Mutations in an antibody Fv modelled against the bacterial toxin RelE

The starting design is an antibody Fv that sits against a largely helical face of the addiction module toxin RelE, mainly through CDR-H3. All structures and binding effects described here come from computational prediction, not from experiment. Residues are numbered sequentially along each chain.

Target: MKPTRRHKQFKKHFKIRIVPNKKLILQFQECLILFKAGHRGYLLNDHALTGKLAGKRAFSVAGNIRVVYEETEDVITFLDIGSHNQVYR

Starting design: VH: EVQLVESGGGVVQPGGSLRLSCAASGFTISYSYMHWVRQAPGKGLEWVSVISGIDGSTYYADSVKGRFSISRDDSKNSLYLQMNSLRTEDTALYYCAKEEIDFDDETEKYTSEIDVWGQGTTVTVSS VL: QSVLTQPPSASGTPGQRVTISCSGSSSNIGSYSVNWYQQLPGTAPKLLIYSNNNRPSGVPDRFSGSKSGTSASLAISGLQSEDEADYYCAALENIFTWVFGGGTKLTVL

Heavy-chain Y33, I54, E99 and I101 gather around the target's V19 to K22 stretch, with E99 forming a salt bridge to K22. Heavy-chain F103 and Y110 lie against the target's helices, while D105 and E108 reach target R6. Light-chain I95 and F96 meet target K22 and K23. This design is the first baseline, and a mutant replaces the baseline only by outperforming it.

Heavy-chain F103->S leaves the modelled interface about as good as before. The phenylalanine rests against target F14, F28 and Q29, whereas serine makes no lasting contact. The contacts do not explain why this loss costs so little.

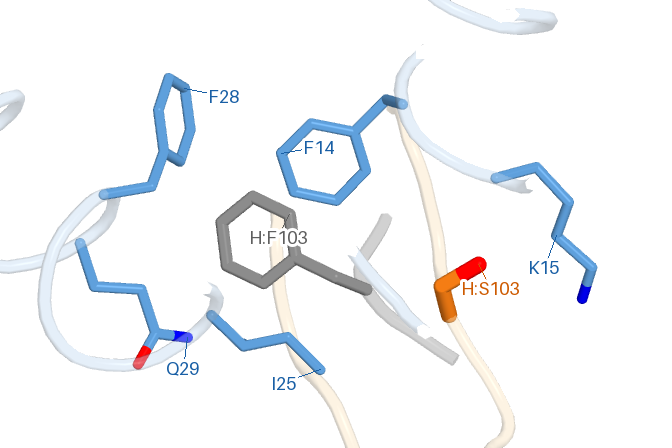
Heavy-chain F103->S near target F14, F28 and Q29, with the old side chain gray, the new one orange and target residues blue. These views use one predicted model apiece and draw its polar contacts as dashes; the description keeps to bonds found in a majority of the models.

With light-chain F96->W, the modelled interface is essentially unchanged. The larger ring trades contact with target K22 and K23 for a glancing touch on K22, suggesting that extra bulk finds nothing to fill.

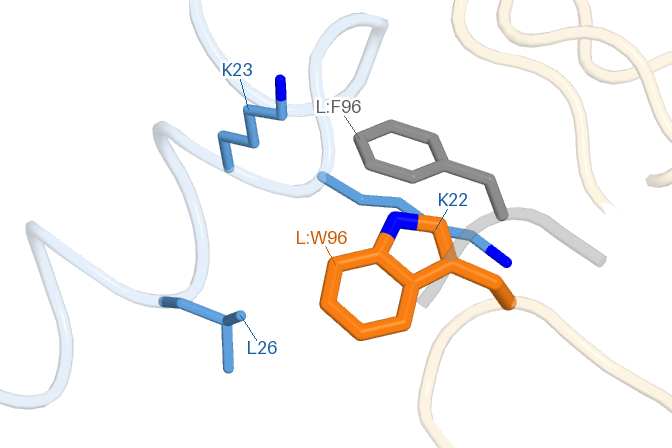
Light-chain F96->W beside target K22, K23 and L26.

Heavy-chain E108->D improves the modelled interface and becomes the baseline. Aspartate keeps the salt bridges to target R6 and K36 and the contact with L32, and adds a backbone hydrogen bond to Q29. Heavy-chain F103 also reaches target I25, though Y33 loses its bond to target P20. The shorter acid may seat the loop more closely while preserving the charge pairing.

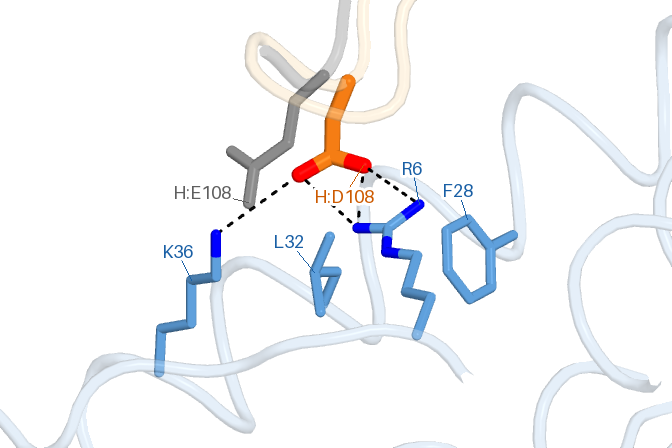
Heavy-chain E108->D with target R6, L32 and K36.

On heavy-chain Y110->R, the modelled interface deteriorates. Tyrosine lies against target I25, but arginine meets I33 in a different binding pose. A positive charge is probably unwelcome beside the nonpolar I25 on this lysine-rich face.

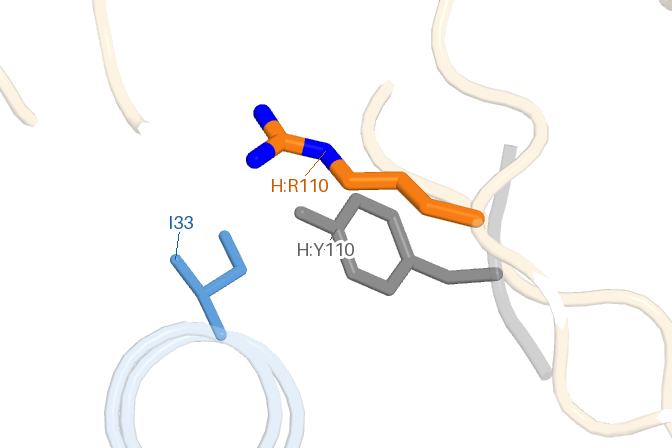
Heavy-chain Y110->R near target I33, with the old binder overlaid on the new pose.

Combining heavy-chain S112->G / light-chain I95->N makes the modelled interface deteriorate. The serine only grazes target K22, and glycine loses that touch. Isoleucine contacts target K22 and L26 and bonds to K22 through its backbone, while the polar asparagine merely brushes L26. Lost hydrophobic contact is a plausible cause, although neither mutation is tested alone.

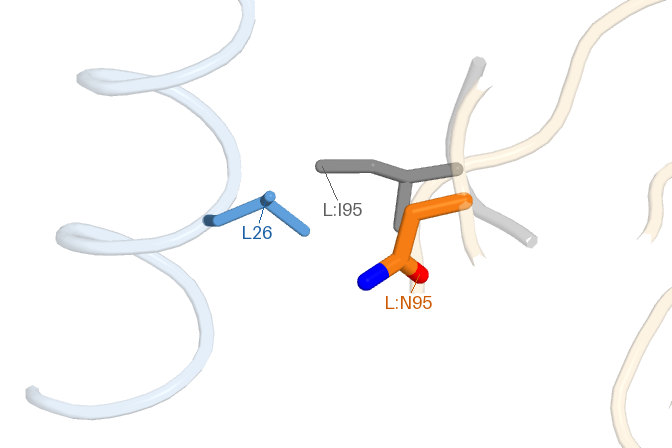
Light-chain I95->N near target L26, with the old binder overlaid on the new pose.

Heavy-chain I101->T / Y110->M improves the modelled interface greatly, and both mutations enter the baseline. Threonine keeps the contact with target K22 but gives up V19. Where tyrosine meets only target I25, methionine spans K22, I25 and L26, and its backbone bonds to Q29 as that of heavy-chain D108 lets go. Heavy-chain F103 gains target Q29 and L32, and D102 pairs with target K15. A flexible nonpolar chain may follow the helix better than a rigid ring, but the credit belongs to the pair.

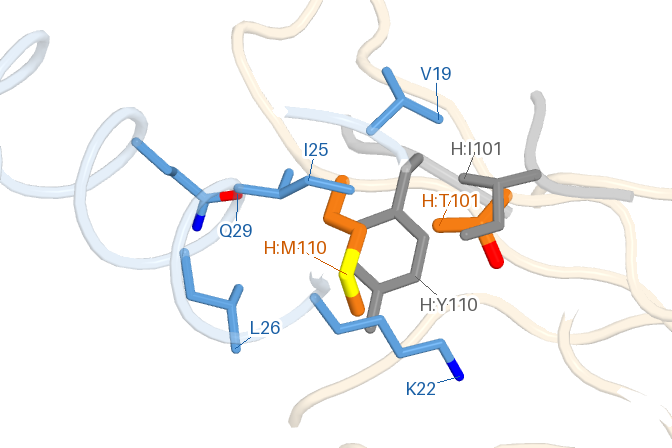
Heavy-chain I101->T / Y110->M with target V19, K22, I25, L26 and Q29.

After heavy-chain S32->Y / S112->A, the modelled interface holds level, and the baseline stays. Position 32 has no persistent target contact with either side chain, and alanine loses only a faint touch on target K22. Both sites appear peripheral.

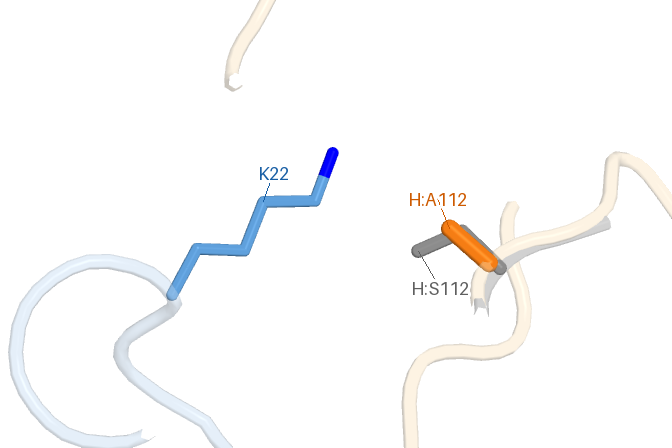
Heavy-chain S112->A near target K22.

For heavy-chain Y31->K / D105->T / light-chain F96->S, the modelled interface deteriorates. Position 31 skims target P20 either way. Threonine exchanges the aspartate's salt bridge to target R6 for a backbone hydrogen bond, and serine gives up the ring's contact with K23. Heavy-chain F103 and M110 also lose target L32 and L26, respectively, so the cost may be spread across several sites.

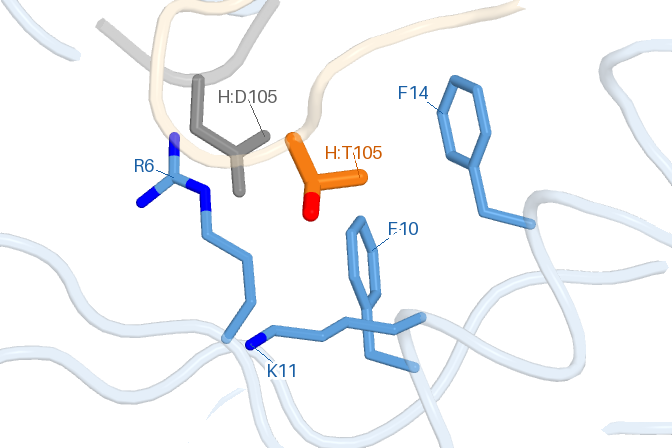
Heavy-chain D105->T with target R6, F10, K11 and F14.

Heavy-chain M110->R causes the modelled interface to deteriorate sharply. Methionine's contacts with target K22, I25, L26 and Q29 vanish, and arginine again lands on I33 in another pose. Two single mutants now suggest that this site rejects a positive side chain.

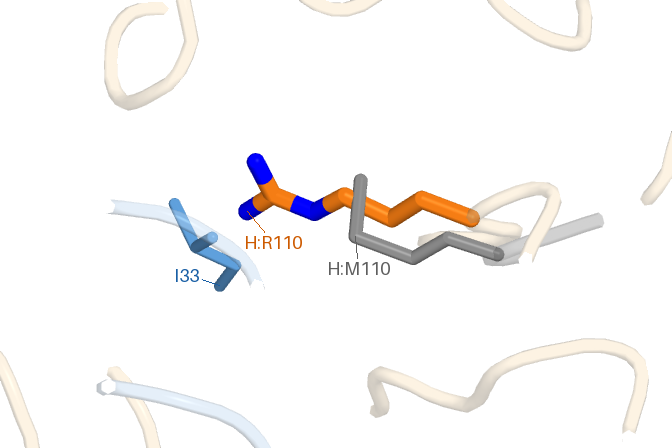
Heavy-chain M110->R near target I33, with the old binder overlaid on the new pose.

With heavy-chain Y33->R / D108->P, the modelled interface deteriorates severely. The pose changes, and position 33 leaves target K22 for a hydrogen bond to Q29 and a salt bridge to E30. Proline lies against target F14, F28 and Q29 but cannot replace the aspartate's salt bridges to R6 and K36. Two anchors disappear together, and either loss could be responsible.

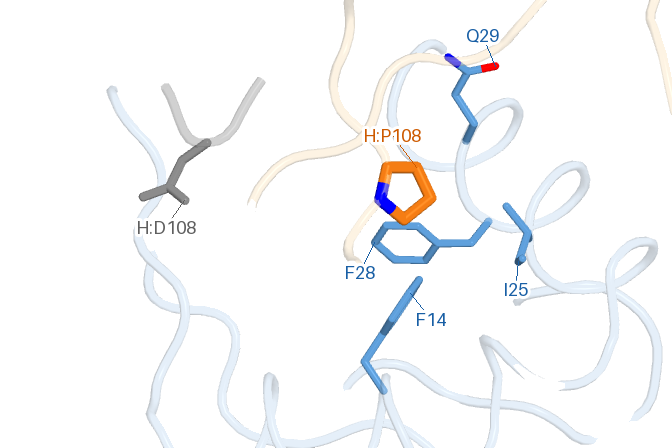
Heavy-chain D108->P near target F14, F28 and Q29, with the old binder overlaid on the new pose.

Heavy-chain G53->Y / M110->F makes the modelled interface deteriorate markedly. Tyrosine hydrogen-bonds to the backbone of target P20, which glycine only grazes, but heavy-chain Y33 loses its bond to target K22. Phenylalanine retains target K22 and I25 while losing L26 and the backbone bond to Q29. Either ring might prevent close seating.

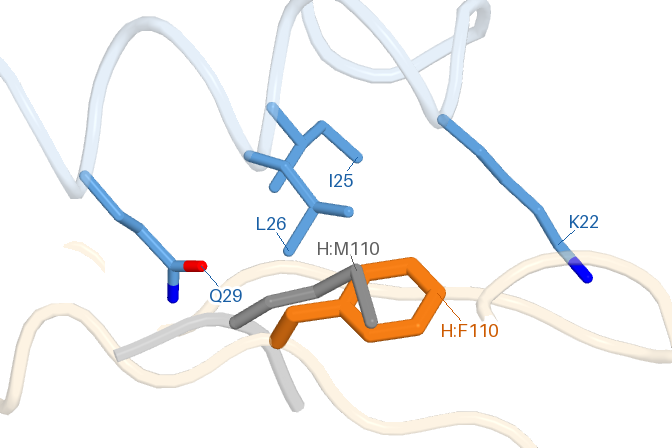
Heavy-chain M110->F with target K22, I25, L26 and Q29.

The modelled interface responds to heavy-chain Y31->D / light-chain F96->Y with no real change. Aspartate drops a marginal touch on target P20, and tyrosine brushes K22 and K23 where phenylalanine rests on K23. Neither lost contact seems important, and the baseline stands.

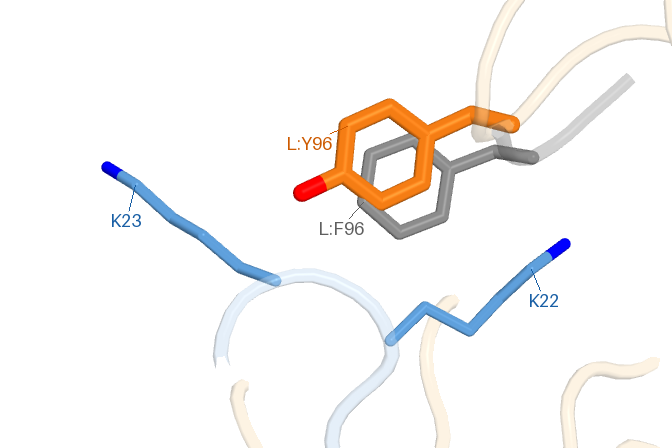
Light-chain F96->Y beside target K22 and K23.

Under heavy-chain D102->Y / M110->I, the modelled interface deteriorates. Tyrosine forfeits the salt bridge to target K15 and finds no replacement. Isoleucine preserves target K22, I25 and the backbone bond to Q29 but misses L26, perhaps because the branched chain has less reach. The two effects cannot be separated.

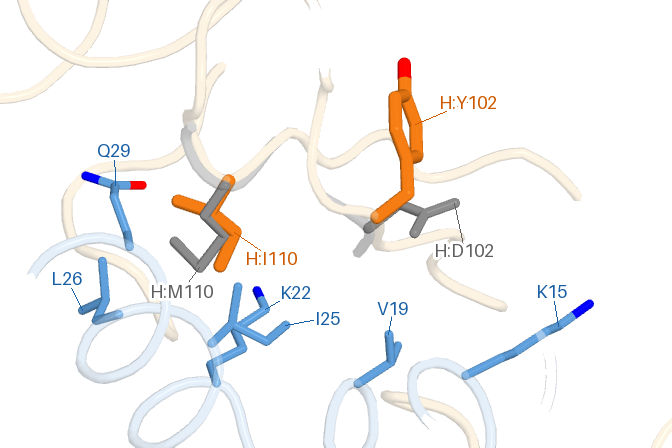
Heavy-chain D102->Y / M110->I with target K15, K22, I25, L26 and Q29.

Heavy-chain F103->Y / D108->G / M110->Y leads the modelled interface to deteriorate steeply. Tyrosine 103 gains a hydrogen bond to target Q29 but loses F28 and L32, and glycine abandons R6, L32 and K36. Tyrosine 110 hydrogen-bonds to target K22 but loses L26 and Q29. The new polar bonds apparently cannot repay the lost salt bridges and nonpolar contacts.

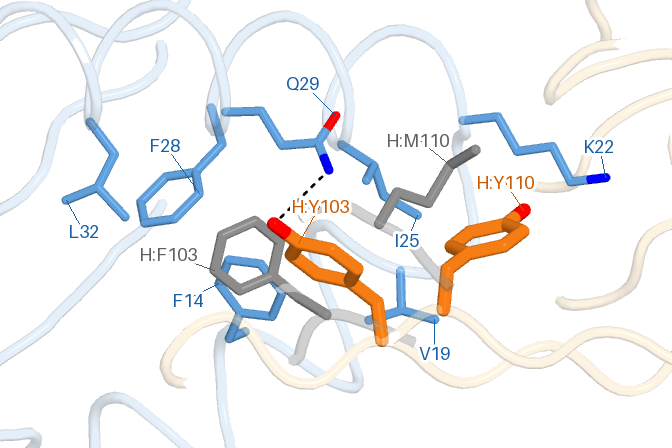
Heavy-chain F103->Y / M110->Y with target F14, K22, I25, F28, Q29 and L32.

Light-chain F96->Y on its own neither improves the modelled interface nor weakens it. Contact with target K23 again gives way to light touches on K22 and K23. As with tryptophan, the choice of ring seems to matter little.

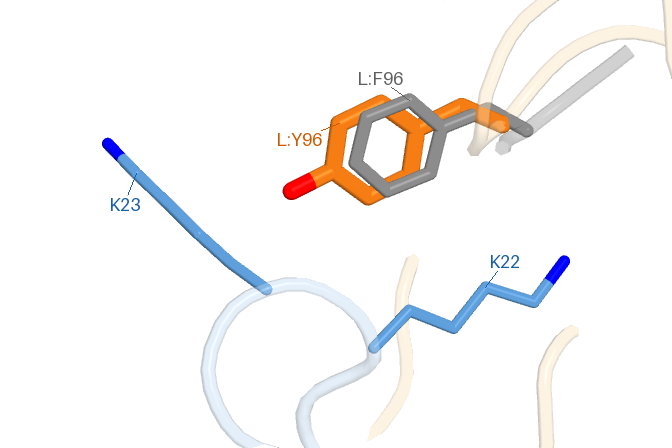
Light-chain F96->Y with target K22 and K23.

With heavy-chain G53->H / I54->V / D105->W, the modelled interface improves, and all three mutations are kept. Histidine hydrogen-bonds to the backbone of target P20, and position 54 shifts from P20 to N21. Tryptophan gives up the salt bridge to target R6 but lies against R6, F10, F14 and F28. Heavy-chain T101 gains a bond to the target V19 backbone, while D102 loses target K15. Covering the aromatic patch plausibly outweighs the lost charge pairs, though no mutation is isolated.

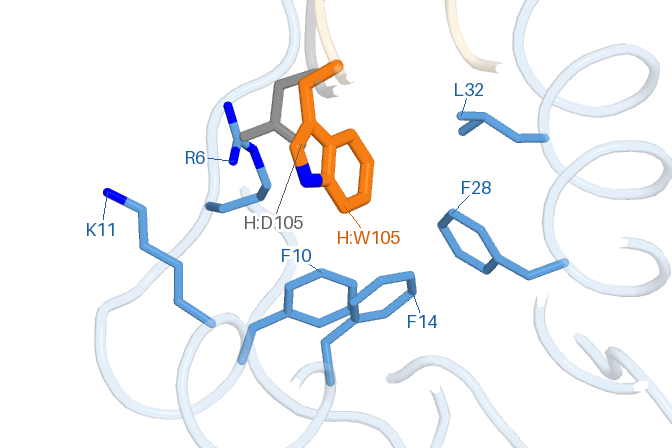
Heavy-chain D105->W with target R6, F10, F14 and F28.

This mutant is the best design overall, with a confidently predicted interface that is far better than the starting one. It carries heavy-chain G53->H / I54->V / I101->T / D105->W / E108->D / Y110->M and an unchanged light chain.

Final design: VH: EVQLVESGGGVVQPGGSLRLSCAASGFTISYSYMHWVRQAPGKGLEWVSVISHVDGSTYYADSVKGRFSISRDDSKNSLYLQMNSLRTEDTALYYCAKEETDFDWETDKMTSEIDVWGQGTTVTVSS VL: QSVLTQPPSASGTPGQRVTISCSGSSSNIGSYSVNWYQQLPGTAPKLLIYSNNNRPSGVPDRFSGSKSGTSASLAISGLQSEDEADYYCAALENIFTWVFGGGTKLTVL

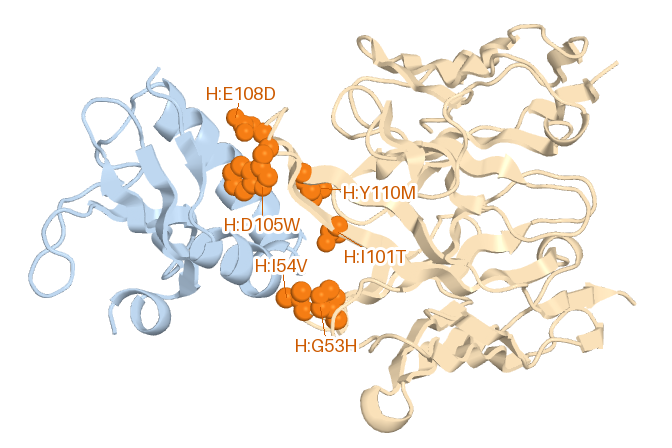
The whole final complex, with the target pale blue, the binder pale orange and side chains that differ from the start as orange spheres.

The predictions favor a binder that covers this target's nonpolar helical surface and secures the edges with polar contacts. Heavy-chain M110 supplies a flexible nonpolar chain across target K22, I25 and L26, joined at L26 by light-chain I95. Heavy-chain W105 and F103 place rings on the patch around target F14 and F28, although F103 is dispensable in the starting design. A short acid at heavy-chain 108, the only gain traced to a single mutation, pairs with target K36, while heavy-chain E99 pairs with target K22. Heavy-chain Y33, H53 and T101 offer hydrogen bonds to the target backbone from V19 to K22.

The clearest thing to avoid is arginine at heavy-chain 110. Rings or isoleucine there, loss of the acid at 108, arginine at heavy-chain 33 and asparagine at light-chain 95 are also disfavored, though only in combination with other mutations. Exchanging aromatic residues at light-chain 96 brings no predicted benefit.